How does a binder grip a surface made largely of nonpolar side chains on helices, with a negative charge and exposed backbone groups along its edge? It has to cover the greasy patch without crowding it, while offering suitable partners to any polar groups it buries. That is the problem posed by this ankyrin-repeat-containing protein (ANK_REP_REGION) from Caenorhabditis, and the binder is a nanobody of 118 residues. All structures and effects on binding described here are calculated, and none is measured.

Target sequence: MPAAAEEKATAMLLQCIENGRVDILCSILSQMKNKADFHEQVDVICCSEGTLLHIAVTLDSTDTVSALLANGVNACVQNNEGKTAFQCCKSDAVRNAFVQEVLRAITMSK

Starting nanobody: QVKLEESGGGLVQAGGSLRLSCAASGRNTSDLHYGWFRQTPGKERELVAAILWGGSYRHYADSVKGRFTISRDNAKSTVYLQMNSLKPEDTAVYYCAAVDLRYRLRYWGPGTQVTVSS

Co-folded model of the target and the binder:
């Protein structure tokens, strides 16, 4: 099923998330945004927790969650338990990152 | 694609109450995040209240906390703003807004006037 290039991108993103390297994560996401297969790589269920965003929530990493959301990761994807990443939040800080992204989107003038 | 229509505005004495309604029509209205904004002449629109993530989270501006309540009726695709203990400074045009976060699309209603007299 998976192409070698696709598996490498998802694995690299996951490694950045697990190691807390938000700077490298953002650099990779910025390069991927313009590609046709962006969502196929970043929004896939890739582990028992769910998507990359679910993993970031499980790690309770506010900076990682904010970076993924700011770069257009789909927050509506449900994991195998039928839950979005927002529904899996453990801390108010991480939950607030989701809230601030939506508030930014609803208040922006553009 | 998504259309928002406010109702319930009007003239009310200070201390009174009004309930604003925002009827949403179109595709995927249940997936949208909603907010109420208000605007006075010469000022930019300000967020008054928002109801996010299907009702899992509600946000209020400090100036209206404890007096205004946002809610939604999923069956009617309608969002409400219950405004209690109204003050003259609440006088404004109130706008309903919705955002589809997946596509970063924002929709506005035409607005409804609320006037609070002393």
């Amino acid at each position: 099923m998976p192409a070698a290039a696709e598996e490498k991108a998802t694995a690299m993103l996951l490694q950045c998330i697990e190691n807390g390297r938000v700077d490298i994560l953002c650099s990779i996401l910025s390069q991927m945004k313009n590609k046709a297969d962006f969502h196929e790589q970043v929004d896939v269920i890739c582990c028992s927790e769910g998507t990359l965003l679910h993993i970031a929530v499980t790690l309770d990493s506010t900076d990682t969650v904010s970076a993924l959301l700011a770069n257009g990761v789909n927050a509506c994807v449900q994991n195998n338990e039928g839950k979005t990443a927002f529904q899996c939040c453990k801390s108010d800080a991480v939950r607030n990152a989701f809230v601030q992204e939506v508030l930014r989107a609803i208040t922006m003038s553009k | 694609q998504v259309k928002l229509e406010e109702s319930g505005g009007g003239l009310v004495q200070a201390g009174g109450s009004l309930r604003l309604s925002c009827a949403a029509s179109g595709r995927n209205t249940s997936d949208l995040h909603y907010g109420w904004f208000r605007q006075t002449p010469g000022k930019e629109r300000e967020l008054v209240a928002a109801i996010l993530w299907g009702g899992s989270y509600r946000h209020y501006a400090d100036s209206v906390k404890g007096r205004f309540t946002i809610s939604r009726d999923n069956a009617k695709s309608t969002v409400y703003l219950q405004m209690n203990s109204l003050k003259p400074e609440d006088t404004a045009v109130y706008y309903c807004a919705a955002v589809d976060l997946r596509y970063r699309l924002r929709y506005w209603g035409p607005g409804t006037q609320v006037t609070v007299s002393s």

Residues are numbered sequentially along each chain, without an antibody numbering scheme. At the start, the binder's CDR2 loop lies against target F86, F98, V99, V102 and L103, and its framework residues F37 and L47 cover target I106 and T107. CDR3 reaches target E101, A105 and the backbone near the end of the chain. Each variant is made from the baseline, the best design up to that point, and is compared with it. All substitutions are in the binder.

Problem: What does D31->M + L101->M, in CDR1 and CDR3, do to the starting design?

Solution: Predicted binding is reduced, and the baseline stays. Binder D31 has no consistent partner, while L101 rests against target V102. The variant cannot be placed reliably on the target, so contacts do not explain the loss.

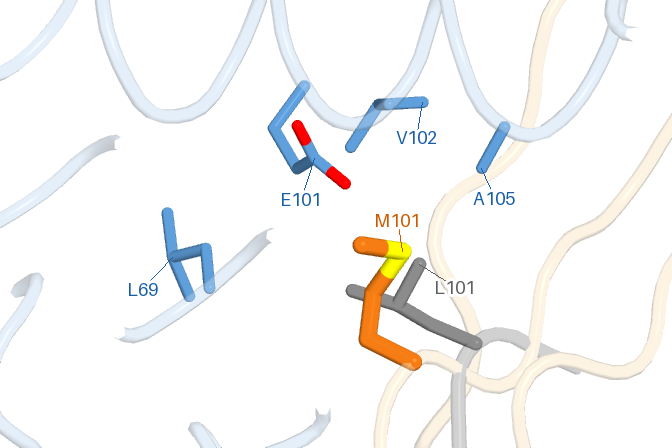
L101->M near target L69, E101, V102 and A105, with the old side chain in gray, the new one in orange and target residues in blue. These views use one predicted model apiece and draw its polar contacts as dashes; the text follows the consensus of the predictions, so the two can differ.

Problem: How does L101->M fare alongside a CDR2 substitution, in G55->S + L101->M?

Solution: This variant ranks lower and is set aside. Binder G55 has no lasting contact to lose, and L101 again gives way to a longer, more flexible side chain. The modelled complex is too uncertain to show what either new residue does.

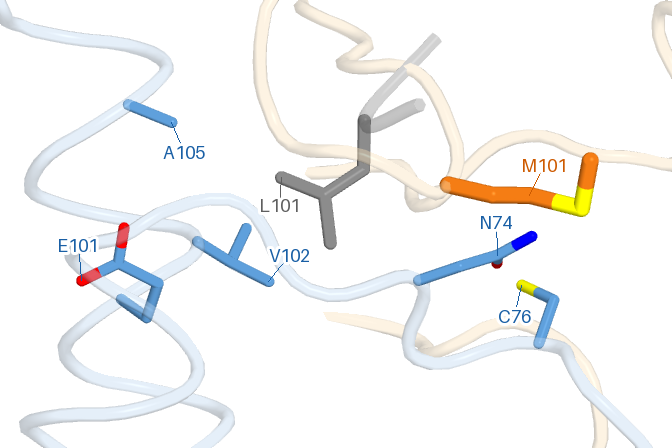
L101->M with target N74, C76, E101, V102 and A105.

Problem: What follows from W53->A + G55->S + L101->M?

Solution: Predicted binding is improved, and all three substitutions enter the baseline. Binder W53 in CDR2 lies against target A75, F86, F98 and V102, whereas alanine only grazes target C76. In exchange, binder S55 meets target F86, the backbone of binder G54 hydrogen-bonds to target T84, and binder M101 extends across target E101, V102 and A105.

Only W53->A separates this variant from the previous one, so it makes the difference in this background. The bulky indole may hold the loop away from a closer fit, despite its own contacts.

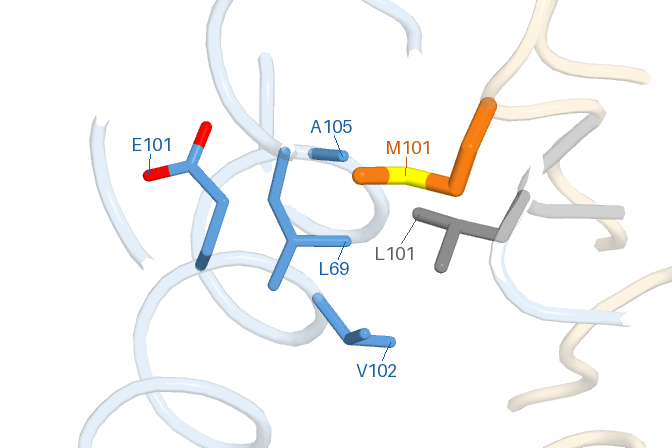
L101->M against target L69, E101, V102 and A105.

Problem: What is the effect of D31->I + M101->Y + R102->Q?

Solution: Predicted affinity is much lower, so the baseline holds. In the baseline, binder D31 touches target C76, M101 lies along the target helix, and R102 in CDR3 meets target H39 and N74, with a backbone hydrogen bond to H39. The variant has no dependable placement. A rigid tyrosine may fit poorly where methionine can bend, but any of the three substitutions could be responsible.

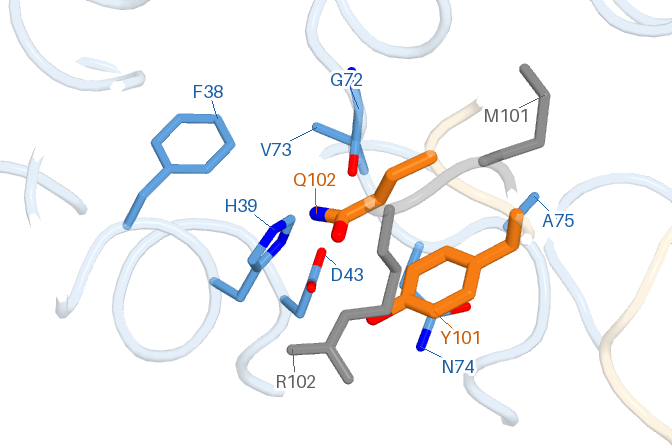
M101->Y + R102->Q near target H39, D43, G72 and N74, with the variant laid onto the earlier design's pose.

Problem: What happens when CDR3 receives R102->S + Y103->H + R106->Y?

Solution: The variant is predicted to bind far more weakly and is dropped. Binder R102 and Y103 both lean on target H39, and binder R106 hydrogen-bonds to the target backbone from I106 through S109. Tyrosine cannot reproduce arginine's spread of hydrogen-bond donors, which is one possible cause, although the new complex is too uncertain to interpret.

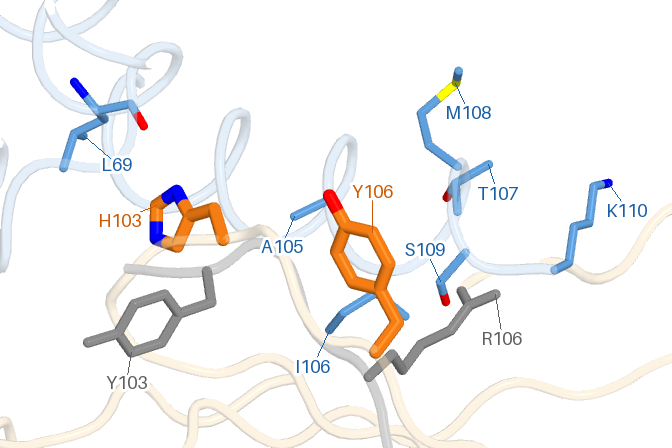
R106->Y + Y103->H with target L69 and the stretch from A105 to K110.

Problem: What does R104->G, in CDR3, do on its own?

Solution: Predicted binding is greatly improved, and G104 is carried forward. Binder R104 forms a salt bridge with target E101, hydrogen-bonds to the backbone of target L69 and A70, and touches target A70 and M108. Glycine keeps none of this, so the contacts do not account for the gain. Perhaps the arginine costs more to confine and strip of water than its bonds repay, or glycine lets the loop take a more comfortable shape.

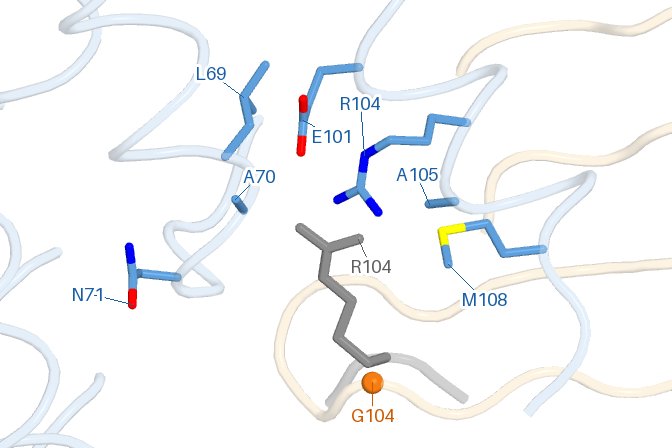
R104->G with target L69, A70, E101, A105 and M108.

Problem: And what of R106->S, further along the same loop?

Solution: This substitution is predicted to be harmful, and the arginine stays. Binder R106 lies along target I106, M108 and S109 and hydrogen-bonds to the backbone of target I106, T107 and M108. Serine reaches only target S109. Binder W108 picks up target S109 and K110, but binder D31 loses target C76. A long, positive side chain probably suits the backbone carbonyls exposed where the target helix ends.

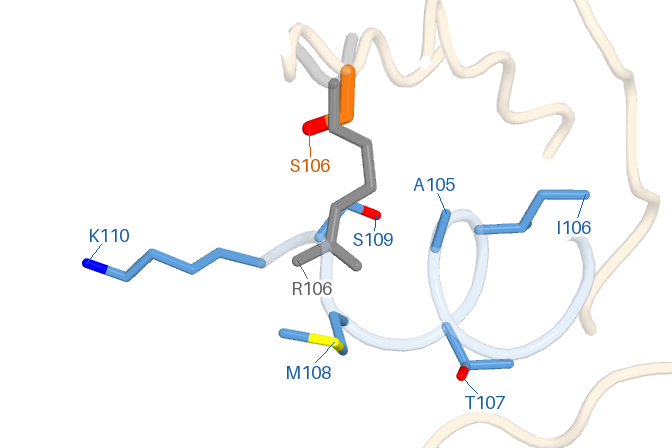
R106->S beside target I106, T107, M108, S109 and K110.

Problem: Does side-chain branching matter in CDR2, as in L52->I?

Solution: Predicted binding is essentially unchanged, and the baseline keeps leucine. Both isomers sit against target V99 and V102, though binder R106 slips off target I106 in the variant. This nonpolar spot appears to accept either shape at the same size.

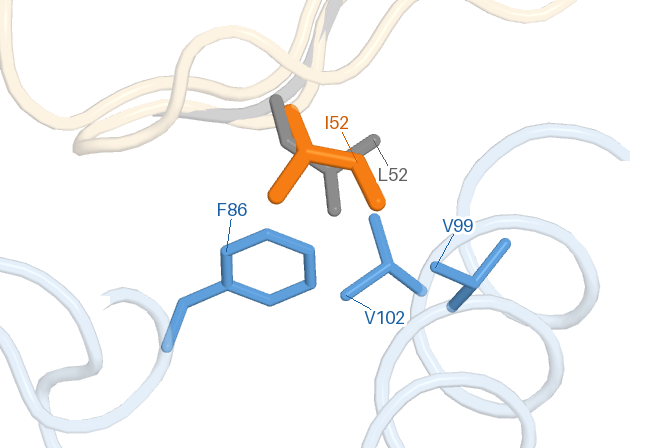
L52->I with target F86, V99 and V102.

Problem: How does S30->D + S56->G + R102->E compare with the baseline?

Solution: It ranks far lower and is not kept. Binder positions 30 and 56 have no regular partner before or after. Binder E102 retains the contacts with target H39 and N74, including the backbone hydrogen bond, and adds a hydrogen bond to N74, but it brings a negative charge close to target D43. Repulsion is a plausible cause. Contacts also shift elsewhere, with binder D31 leaving target C76 and binder H33 leaving target I106, so the blame cannot be placed on one substitution.

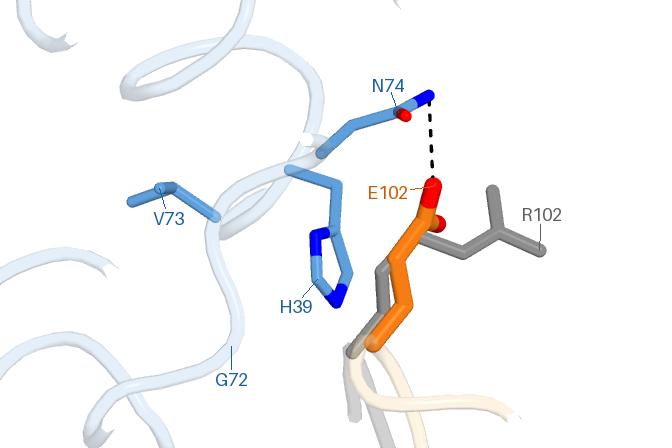
R102->E with target H39, G72, V73 and N74.

Problem: What results from D31->M + S56->G, in CDR1 and CDR2?

Solution: Predicted affinity is higher, and this pair joins the baseline. Binder M31 touches target C76 as aspartate does, and an uncharged side chain may suit that cysteine better. Binder G56, like serine, stays clear of the target. Binder L52 trades target V99 for F86 and F98, binder L47 moves from target T107 to L103, and binder H33 loses target I106.

Each substitution has already appeared in a variant that ranks lower, so the surrounding residues evidently matter, and neither can take the credit alone.

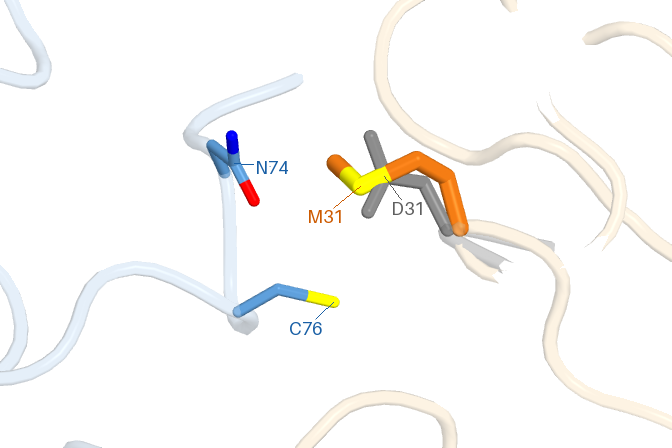
D31->M with target N74 and C76.

Problem: What does the baseline make of M31->E + Y34->F + M101->L?

Solution: Predicted binding is reduced, and the variant is discarded. Binder E31 only brushes target C76, and F34 in CDR1 loses tyrosine's faint touch on target I106. Where binder M101 spans target L69, E101, V102 and A105, leucine reaches just V102. Binder L52 also loses target F98. Thinner coverage at binder positions 31 and 101 is a likely explanation.

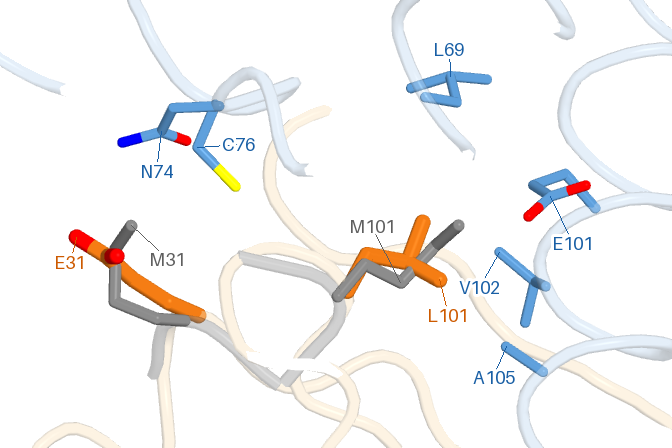
M101->L + M31->E with target L69, C76, E101, V102 and A105.

Problem: Where does Y57->G + M101->I + R102->F lead?

Solution: The variant is predicted to bind much more weakly, leaving the baseline in place. Binder Y57 in CDR2 covers target F86 and V99, while glycine scarcely meets F86. Binder I101 keeps target A105 but otherwise shifts to A70 and G72. Binder F102 lies among target K33, F38, H39 and G72, without the backbone hydrogen bond to H39. Binder L52 and S55 also leave target F86, suggesting that the new contacts do not repay the uncovering of that ring.

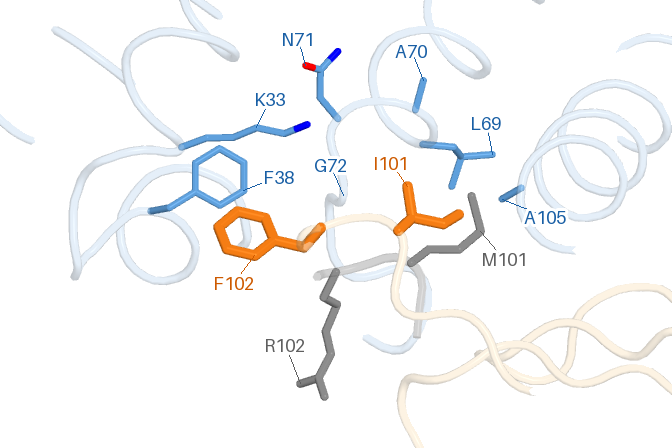
M101->I + R102->F with target K33, F38, A70, G72 and A105.

Problem: What if CDR3 carries Y103->R + R106->V?

Solution: This variant ranks lower and is not adopted. Binder Y103 rests on target H39, but arginine there finds no stable partner. Binder R106, which in this baseline touches target A105, I106 and M108 and bonds to the backbone of M108 and K110, becomes a valine that meets only I106. Binder M31 and S55 lose target C76 and Q87, respectively. The result is consistent with R106->S, since valine also lacks the reach and donors for those bonds.

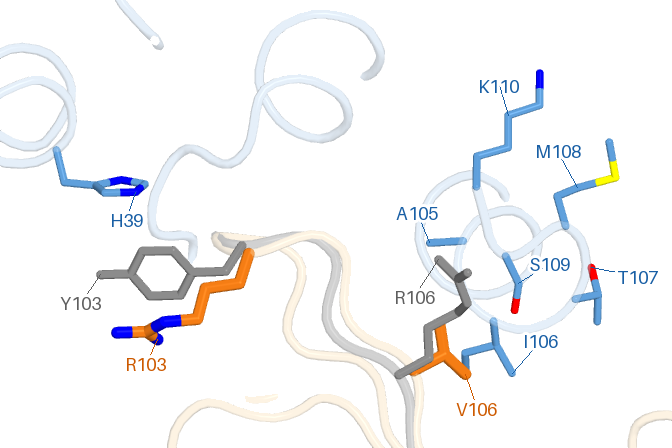
R106->V + Y103->R with target H39, I106, M108 and K110.

Problem: How do the nonpolar exchanges M31->F + L52->V + Y57->L perform?

Solution: Predicted affinity is far lower, and none is retained. Binder F31 adds target N74 to C76, and binder L57 keeps tyrosine's partners, target F86 and V99. Binder V52, however, holds only target V102, giving up F86 and F98. Valine may be too short where leucine and isoleucine both serve, though the other substitutions could contribute.

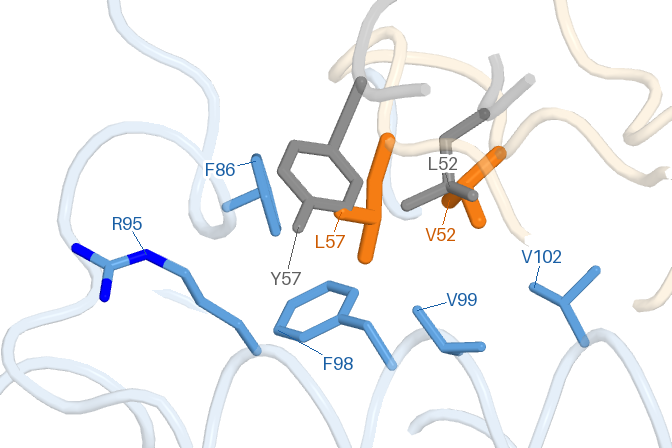
L52->V + Y57->L with target F86, F98, V99 and V102.

Problem: What does H33->I do in CDR1?

Solution: It is predicted to be very harmful, so histidine remains. Isoleucine keeps the contact with target V102 and adds I106, yet its neighbours are disturbed. Binder L47 loses target L103, binder H59 moves from target V99 to L103, and binder M101 loses target E101. A branched side chain may upset a fit that the flat histidine ring allows, even on a nonpolar surface.

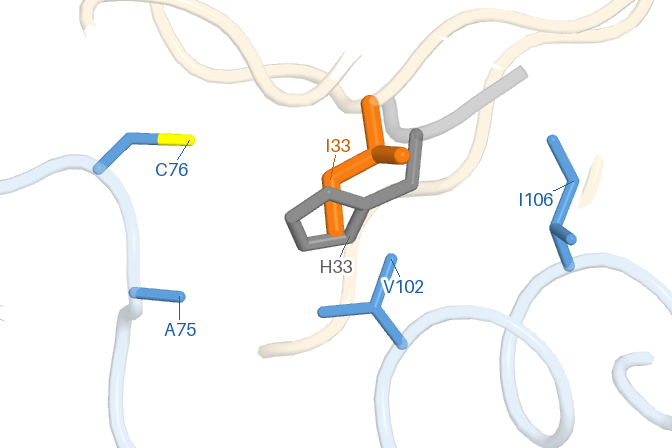
H33->I with target A75, C76, V102 and I106.

Problem: What comes of G35->L + R102->F + Y103->F?

Solution: Predicted binding is sharply reduced, and the baseline stands. Binder G35 in CDR1 just skims target I106, whereas leucine presses on target V102. Binder F102 leaves target H39 and N74 for C76, and binder F103 loses H39 too. Binder M31, L52 and V99 lose target C76, F98 and A105, respectively. The added bulk may displace the binder, or the loss of CDR3's hold on target H39 may matter more.

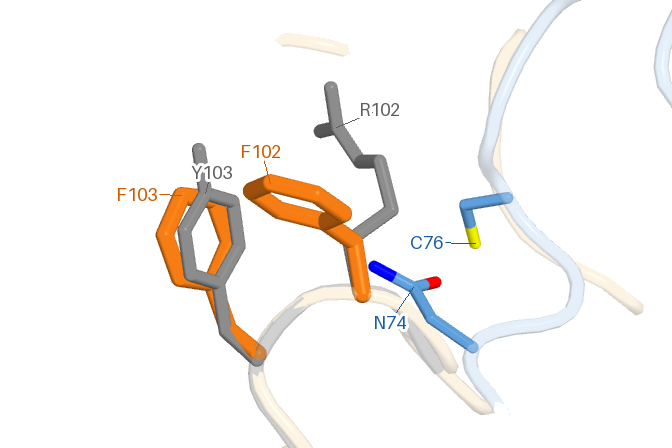
R102->F + Y103->F near target N74 and C76, with the old binder laid onto the new pose.

Problem: How does M31->D + Y57->V + H59->F turn out?

Solution: It ranks much lower and is left behind. Binder D31 still meets target C76, but V57 keeps only target F86, and F59 in CDR2 sits on target L103 instead of V99. Both CDR2 positions thus abandon target V99, and binder L52 loses target F86. Poorer coverage of this patch may explain the drop, along with the restored charge beside the cysteine.

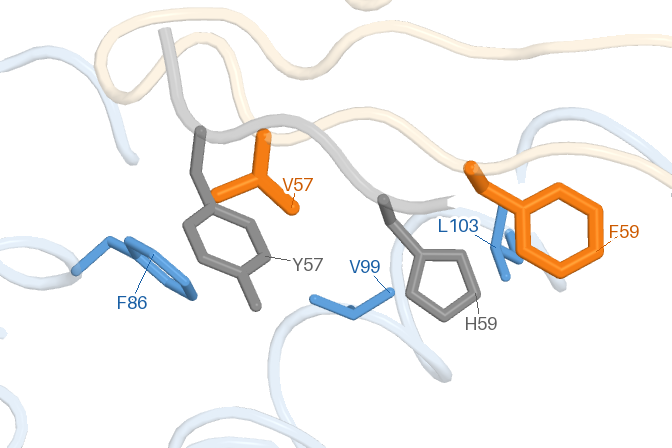
Y57->V + H59->F with target F86, V99 and L103.

Problem: What does Y34->F do by itself?

Solution: It is predicted to be harmless, with no clear gain, and tyrosine stays. Either ring makes only glancing contact with target I106, so the hydroxyl seems dispensable. This suggests that the loss with M31->E + Y34->F + M101->L comes from the other two substitutions.

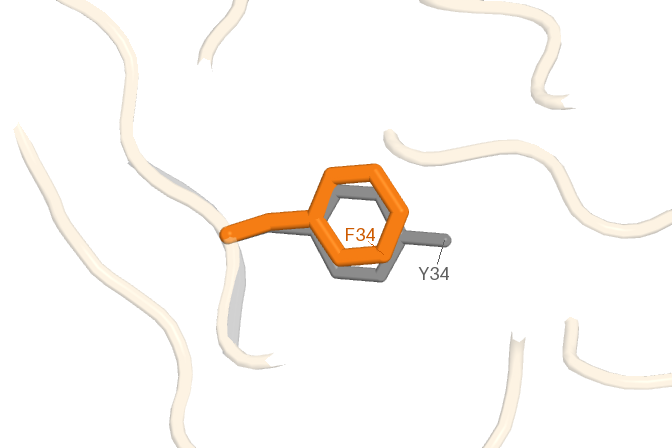
Y34->F, with no target residue close enough to be drawn.

The best design overall carries D31->M + W53->A + G55->S + S56->G + L101->M + R104->G. It ranks far higher than the starting nanobody, and its interface is predicted with confidence.

Final nanobody: QVKLEESGGGLVQAGGSLRLSCAASGRNTSMLHYGWFRQTPGKERELVAAILAGSGYRHYADSVKGRFTISRDNAKSTVYLQMNSLKPEDTAVYYCAAVDMRYGLRYWGPGTQVTVSS

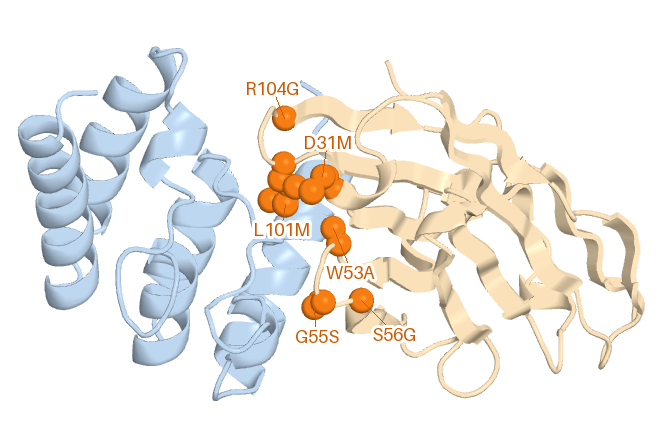
The whole final complex, with the target in pale blue, the binder in pale orange and the side chains that differ from the start as orange spheres.

For this target, the predictions favor close coverage of the nonpolar helical surface. That means a leucine-sized side chain at binder position 52 against target F86, F98 and V102, the flat H33 over target V102, and Y57 and H59 around target V99, with S55 beside target F86 and Q87. Binder F37, L47, V99 and W108 extend the cover across target L103 to T107. Flexible methionines appear to suit binder position 101, along the helix, and position 31, beside target C76, although neither is tested alone.

At the edges, the predictions favor binder R106 for hydrogen bonds to the target backbone and, less certainly, binder R102 and Y103 near target H39. They favor very little bulk at binder positions 53 and 104, even at the price of aromatic contacts or a salt bridge. They argue against a short side chain at binder position 106 and isoleucine at 33. On the weaker evidence of combined substitutions, they also argue against shrinking binder position 52 or 57, enlarging position 35, or placing a negative charge near target D43.